The starting design was a 70-residue helical minibinder set against a helical patch of HslV, the ATP-dependent protease subunit from Borrelia turicatae. All structures and changes in binding described here were predicted by computation, and none was confirmed by measurement.

Target: MSFKGTTVIAIRRGGKTVVAADGQVTFGYTVLKSNAIKIRKLFNGKILAGFAGSTSDAITLFEKFEEKVKAREDGIIDIKRAAVELAKDWRSDKILHKLEAMMLVADSENILLISGTGDVVEPEEDVISIGSGGNYAYSAALAYMENKKLSAADIAFKSLKVAARVCIYTNSNIVLEEIS

Starting design: MESEKAKEFKKLAAKFLKKNKLKELKDIMDKDVLVKIIVNILKFMMGSEMKEAGVTDEELKEFVKEYLEQ

The predicted pose of the binder on its target:
Amino acid sequence: MSFKGTTVIAIRRGGKTVVAADGQVTFGYTVLKSNAIKIRKLFNGKILAGFAGSTSDAITLFEKFEEKVKAREDGIIDIKRAAVELAKDWRSDKILHKLEAMMLVADSENILLISGTGDVVEPEEDVISIGSGGNYAYSAALAYMENKKLSAADIAFKSLKVAARVCIYTNSNIVLEEIS
Amino acid sequence: MESEKAKEFKKLAAKFLKKNKLKELKDIMDKDVLVKIIVNILKFMMGSEMKEAGVTDEELKEFVKEYLEQ
Repeated sequence: MSFKGTTVIAIRRGGKTVVAADGQVTFGYTVLKSNAIKIRKLFNGKILAGFAGSTSDAITLFEKFEEKVKAREDGIIDIKRAAVELAKDWRSDKILHKLEAMMLVADSENILLISGTGDVVEPEEDVISIGSGGNYAYSAALAYMENKKLSAADIAFKSLKVAARVCIYTNSNIVLEEIS
Repeated sequence: MESEKAKEFKKLAAKFLKKNKLKELKDIMDKDVLVKIIVNILKFMMGSEMKEAGVTDEELKEFVKEYLEQ
């Protein structure tokens, strides 16, 4: 049995960057939380980070990521560099490499996926999703993005509603954060 | 004419759609949007099986439309 901290999606459209998530945390077949916060605002809201996995793993990885951003002495925030550095540490660290998790990070221009295998992924479609409902949310987002009238926030919300309807590990208690 | 691999793929896809109750999304969205979503799900989740079976995007879309009519 494992923790499932379920569905997180990041979308960029129209100069807006959005990260949204449901509130459910599940262990095996037991719902442990319905209102868990899976998105963290960093650097006065200039960076959003989202996580799928256990809450303790999330806290550890958010702290490590923030350290990588802070290590830059010129004050410039470079989430691509920080993501690559974290991915290297995550893959090679005796404790971190055992974490079964995926993390999203986003700023005003980028969304990135970071995994424990050492991968950093930049999406082609300006959409990334993670967690148990991630494939459903991603597939819905691609369809909704064909509607040019929908904002990034509209698409993220609607996509999580699709995941919540069909994924038993995803609820409808949606939290959404935006960088503008 | 449809190959045996294409028939097998559609059987597996129908089983997947039923298990995950994807028809239930009809209650909350337009059918045209739902067809697109399900096509995307099947391409994402079963894309290699689809390619091996020689099922085209258009054949997949038609399959999804038919499935939703049932």

The binder's third helix supplied much of the interface. V33, I37, I41, F44 and M45 lay along the target's surface between N135 and Y144, with I37 also reaching V162. Binder K36 formed a salt bridge with target E146, and binder N40 hydrogen-bonded to the backbone of S139. On the second helix, L22 and L25 covered the area around target V166, while D27 and the backbone of E24 held target R165. From the first helix, N20 hydrogen-bonded to target Y136.

In the first trial, L25R, predicted association with the target was strongly disfavored relative to the starting design. L25 had rested against target V162, R165 and V166, whereas the variant could not be placed reliably. Arginine probably suited this spot poorly because it brought a positive charge to two valines and another arginine.

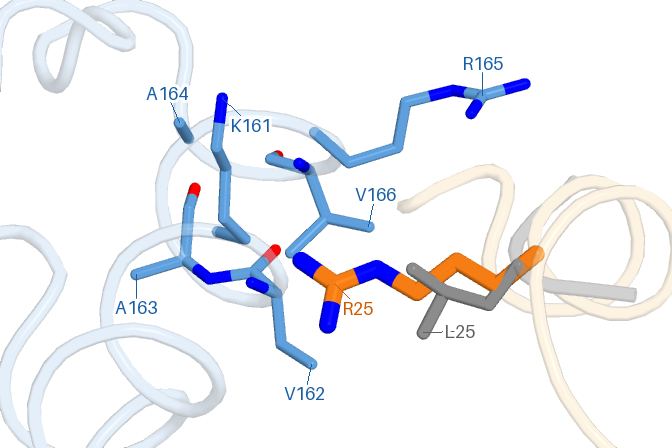
L25R laid onto the earlier pose near target V162, R165 and V166, with the old side chain gray, the new one orange and target residues blue. These views use one predicted model apiece and draw its polar contacts as dashes; a bond that most other predictions lack is treated as absent in the text.

The next trial combined N20Y and E24Q, and the variant was predicted to bind much more weakly than the running best. The original residues had hydrogen-bonded to target Y136 and R165, but no dependable pose emerged with their replacements. E24 had bonded through its backbone, which glutamine shares, although its charge could still have mattered. Neither edit could be blamed alone.

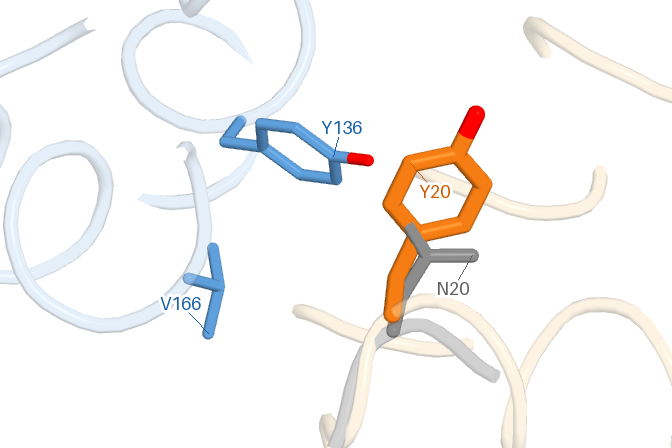
N20Y beside target Y136 and V166.

The F44W variant, built from the running best, was modelled as the weaker binder. Phenylalanine had touched target N135 and Y138, while tryptophan kept only Y138. The larger ring may have been harder to seat here.

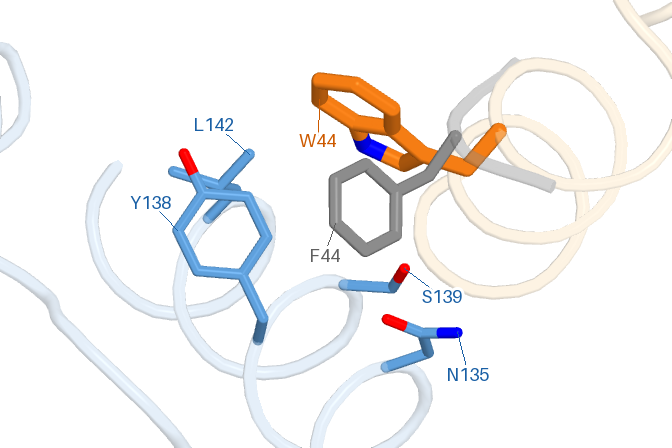
F44W with target N135, Y138, S139 and L142.

Introduced together, L22M and M45E were about neutral for predicted binding, and neither was kept. M22 covered target Y136 and V166 as leucine had. E45 replaced packing against target N135 with a hydrogen bond to it, and binder F44 lost touch with Y138. These changes may each have been minor, or may have cancelled.

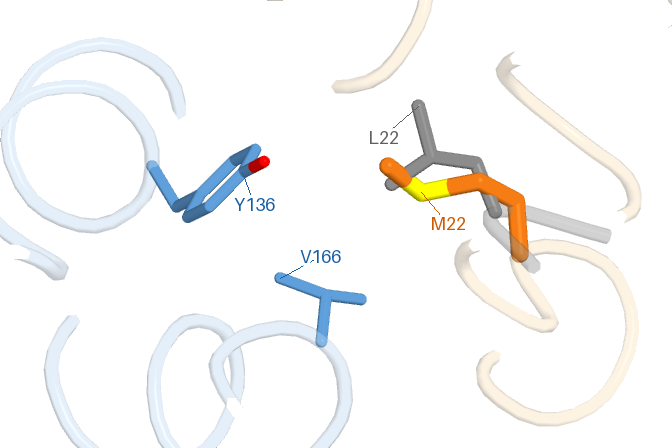
L22M beside target Y136 and V166.

With F16M, computed affinity was neither appreciably raised nor lowered, and the running best stood. F16 had only grazed target Y136, and methionine made no lasting contact, so there was apparently little to lose.

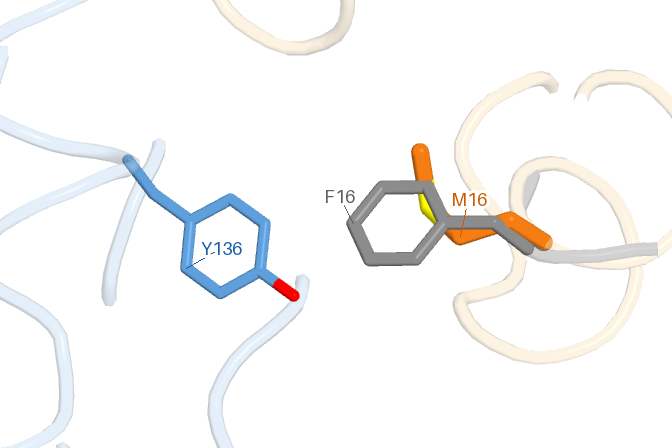
F16M near target Y136.

The predicted effect of I37F on binding was strongly favorable, and this variant became the running best. Isoleucine had contacted target A140, Y144 and V162. Phenylalanine kept A140 and V162, gave up Y144 and reached Y136 and S139. Nearby, binder I28 and M29 settled against V162 as L25 left it, and M29 also met Y144. The small side chains of A140 and S139 plausibly left room for a broad ring, with the neighboring binder residues closing in around it.

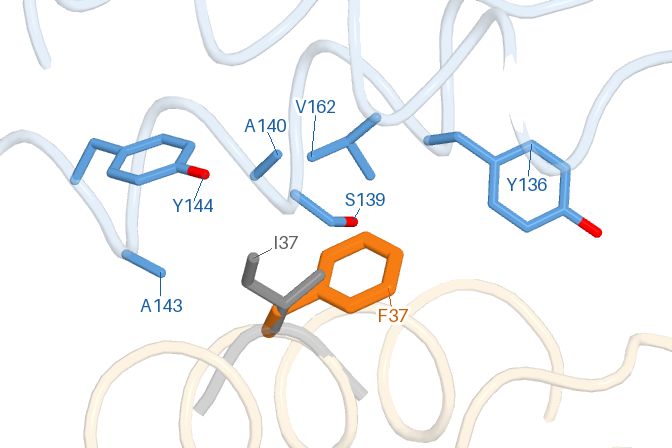
I37F among target Y136, S139, A140, A143, Y144 and V162.

For the binder carrying D27S, modelled association was disfavored relative to the running best. The salt bridge to target R165 became a hydrogen bond from serine. Binder L25 regained V162, but this apparently did not make up for losing the charge pair.

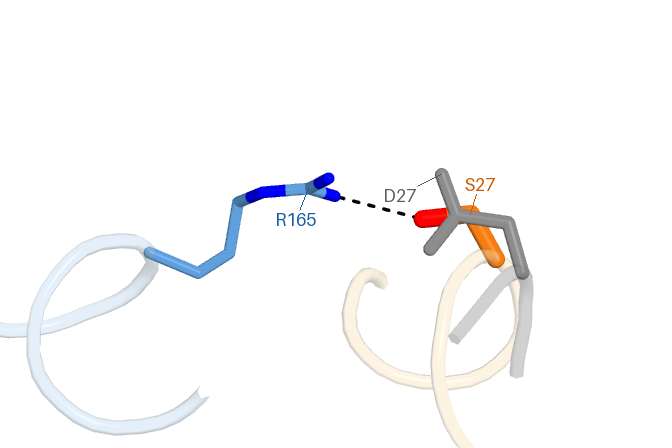
D27S beside target R165.

Next came M1S, which was predicted to bind about the same as the running best and was not retained. Neither residue at this end of the chain made steady contact with the target.

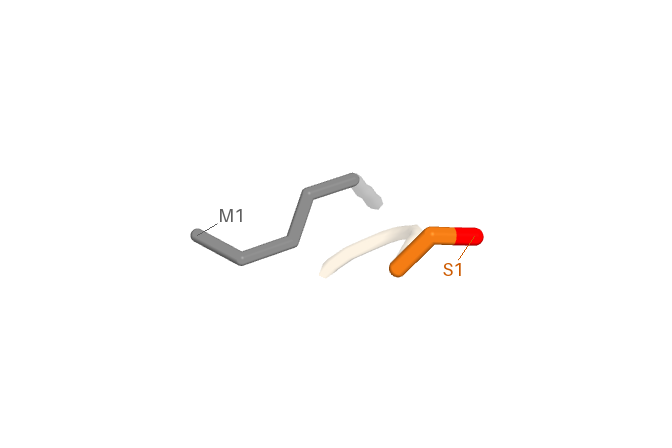
M1S, with no target residue close enough to be drawn.

The M29Y variant was expected to be a far weaker binder than the running best. From its loop, M29 had nestled against target Y144 and V162, but with tyrosine the pose became uncertain. A rigid ring may not have fitted where a flexible chain did.

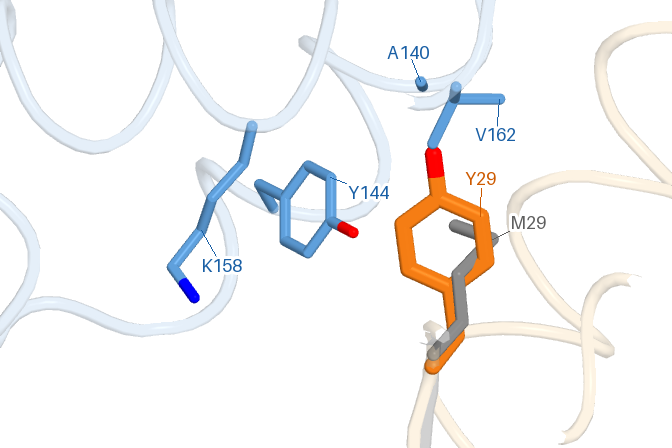
M29Y laid onto the earlier pose near target A140, Y144, K158 and V162.

Introduced into the running best, V33T was roughly neutral in the predictions and was not carried forward. Threonine has nearly the shape of valine, and it lay against the same target residues, A143 and Y144. The added hydroxyl seemed to be tolerated.

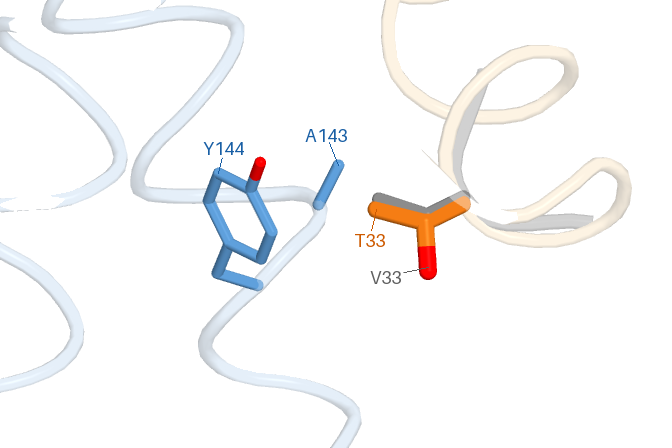
V33T beside target A143 and Y144.

With F44E, predicted affinity fell far below that of the running best. Phenylalanine had rested on target N135 in this background, whereas glutamate lay against Y138, and binder L25 again reached V162. The likely cost was partly burying a carboxylate with no positive partner.

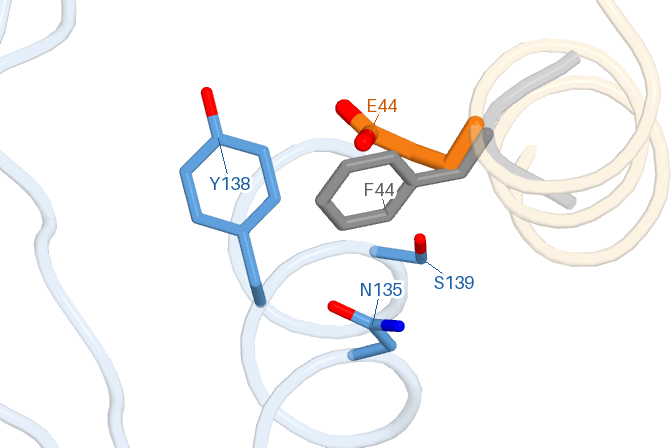
F44E with target N135, Y138 and S139.

The joint effect of N20K and I41V on computed binding was favorable, and both passed into the running best. K20 traded the hydrogen bond to target Y136 for packing against V166, which the hydrocarbon stretch of lysine can provide. I41 had touched target N135, Y136 and S139, while the smaller valine kept just Y136, which binder M45 now also reached. The gain could not be assigned to either edit alone.

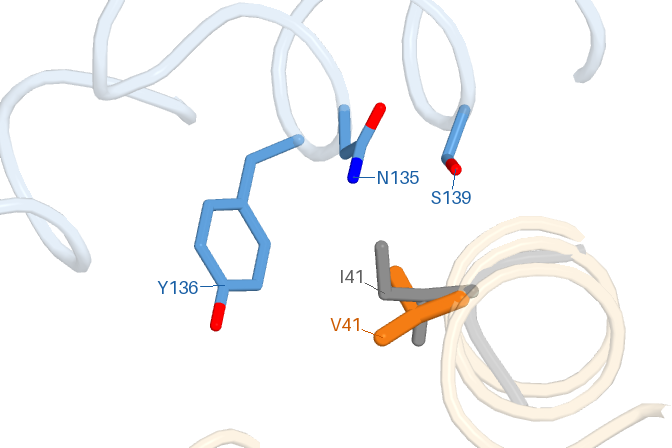
I41V with target N135, Y136 and S139.

For the binder carrying L25Y, predicted association was heavily disfavored relative to the running best. Leucine had been lying against target R165 and V166, and the variant had no trustworthy placement. Tyrosine, like arginine, is larger and more polar than leucine, suggesting a snug, nonpolar site.

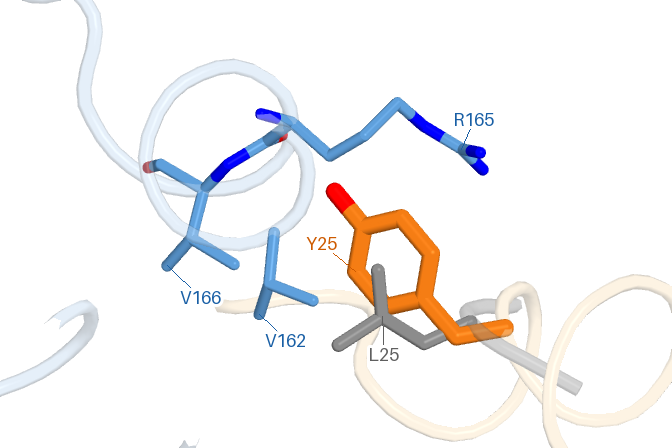
L25Y laid onto the earlier pose near target V162, R165 and V166.

Then came F44L, which was predicted to bind tighter and became the running best. Phenylalanine had by now been leaning on target Y138; leucine sat against N135 instead, and binder V33 lost contact with A143. The contacts alone did not explain the gain. Alongside the tryptophan and glutamate results, it suggested a preference for a moderately sized, nonpolar side chain.

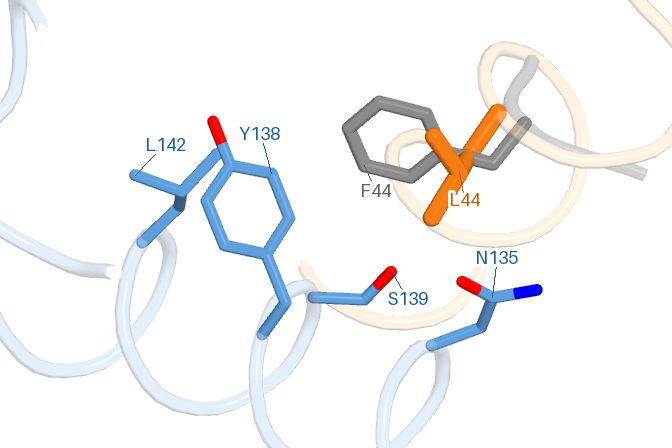
F44L with target N135, Y138, S139 and L142.

The variant with both L25E and M29F was modelled as a much weaker binder than the running best. E25 stayed against target R165 and V166 and added a salt bridge to R165, while F29 kept methionine's partners, Y144 and V162. Binder I28 gained R165, but K20 lost Y136 and V166, and the E24 backbone lost its bond to R165. A new charge pair was thus no guarantee of improvement. Either edit might have disturbed the surrounding fit.

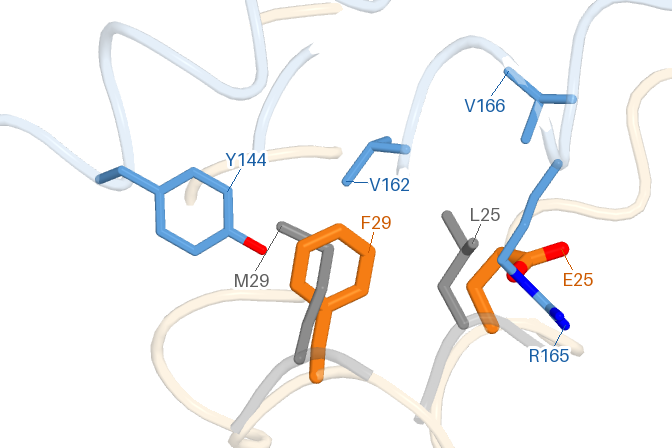
L25E and M29F with target Y144, V162, R165 and V166.

The best design overall carried N20K, I37F, I41V and F44L. It had a confidently modelled interface and was predicted to bind far better than the starting design.

Final design: MESEKAKEFKKLAAKFLKKKKLKELKDIMDKDVLVKFIVNVLKLMMGSEMKEAGVTDEELKEFVKEYLEQ

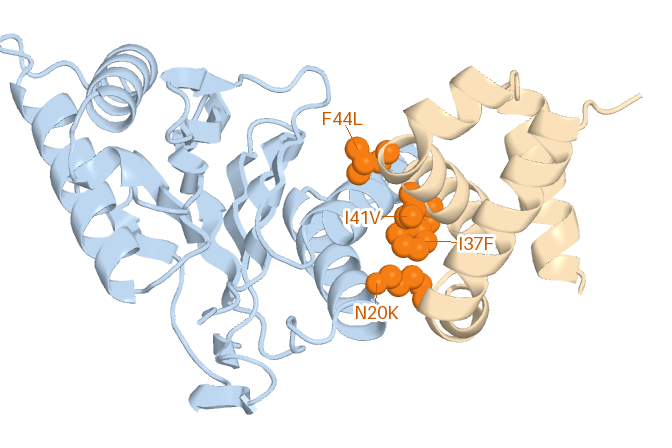
The whole final complex, with the target pale blue, the binder pale orange and the side chains that differ from the start as orange spheres.

For this target, the predictions favored a nonpolar center with charge pairs at its edges. Binder position 37 did better with an aromatic ring spanning target Y136, S139, A140 and V162, supported by I28 and a flexible methionine at 29. Leucine was preferred at 25, against target R165 and V166, and at 44, against N135. K20 and V41 were favored as a pair. An acidic residue at 27 was worth keeping for target R165, while binder K36 and N40 held target E146 and S139 in both the starting and final designs but were never varied. Position 33 accepted valine or threonine, and the edits at 1 and 16 mattered little. The predictions argued against arginine or tyrosine at 25, tyrosine at 29, tryptophan or glutamate at 44, and the pairs N20Y with E24Q and L25E with M29F.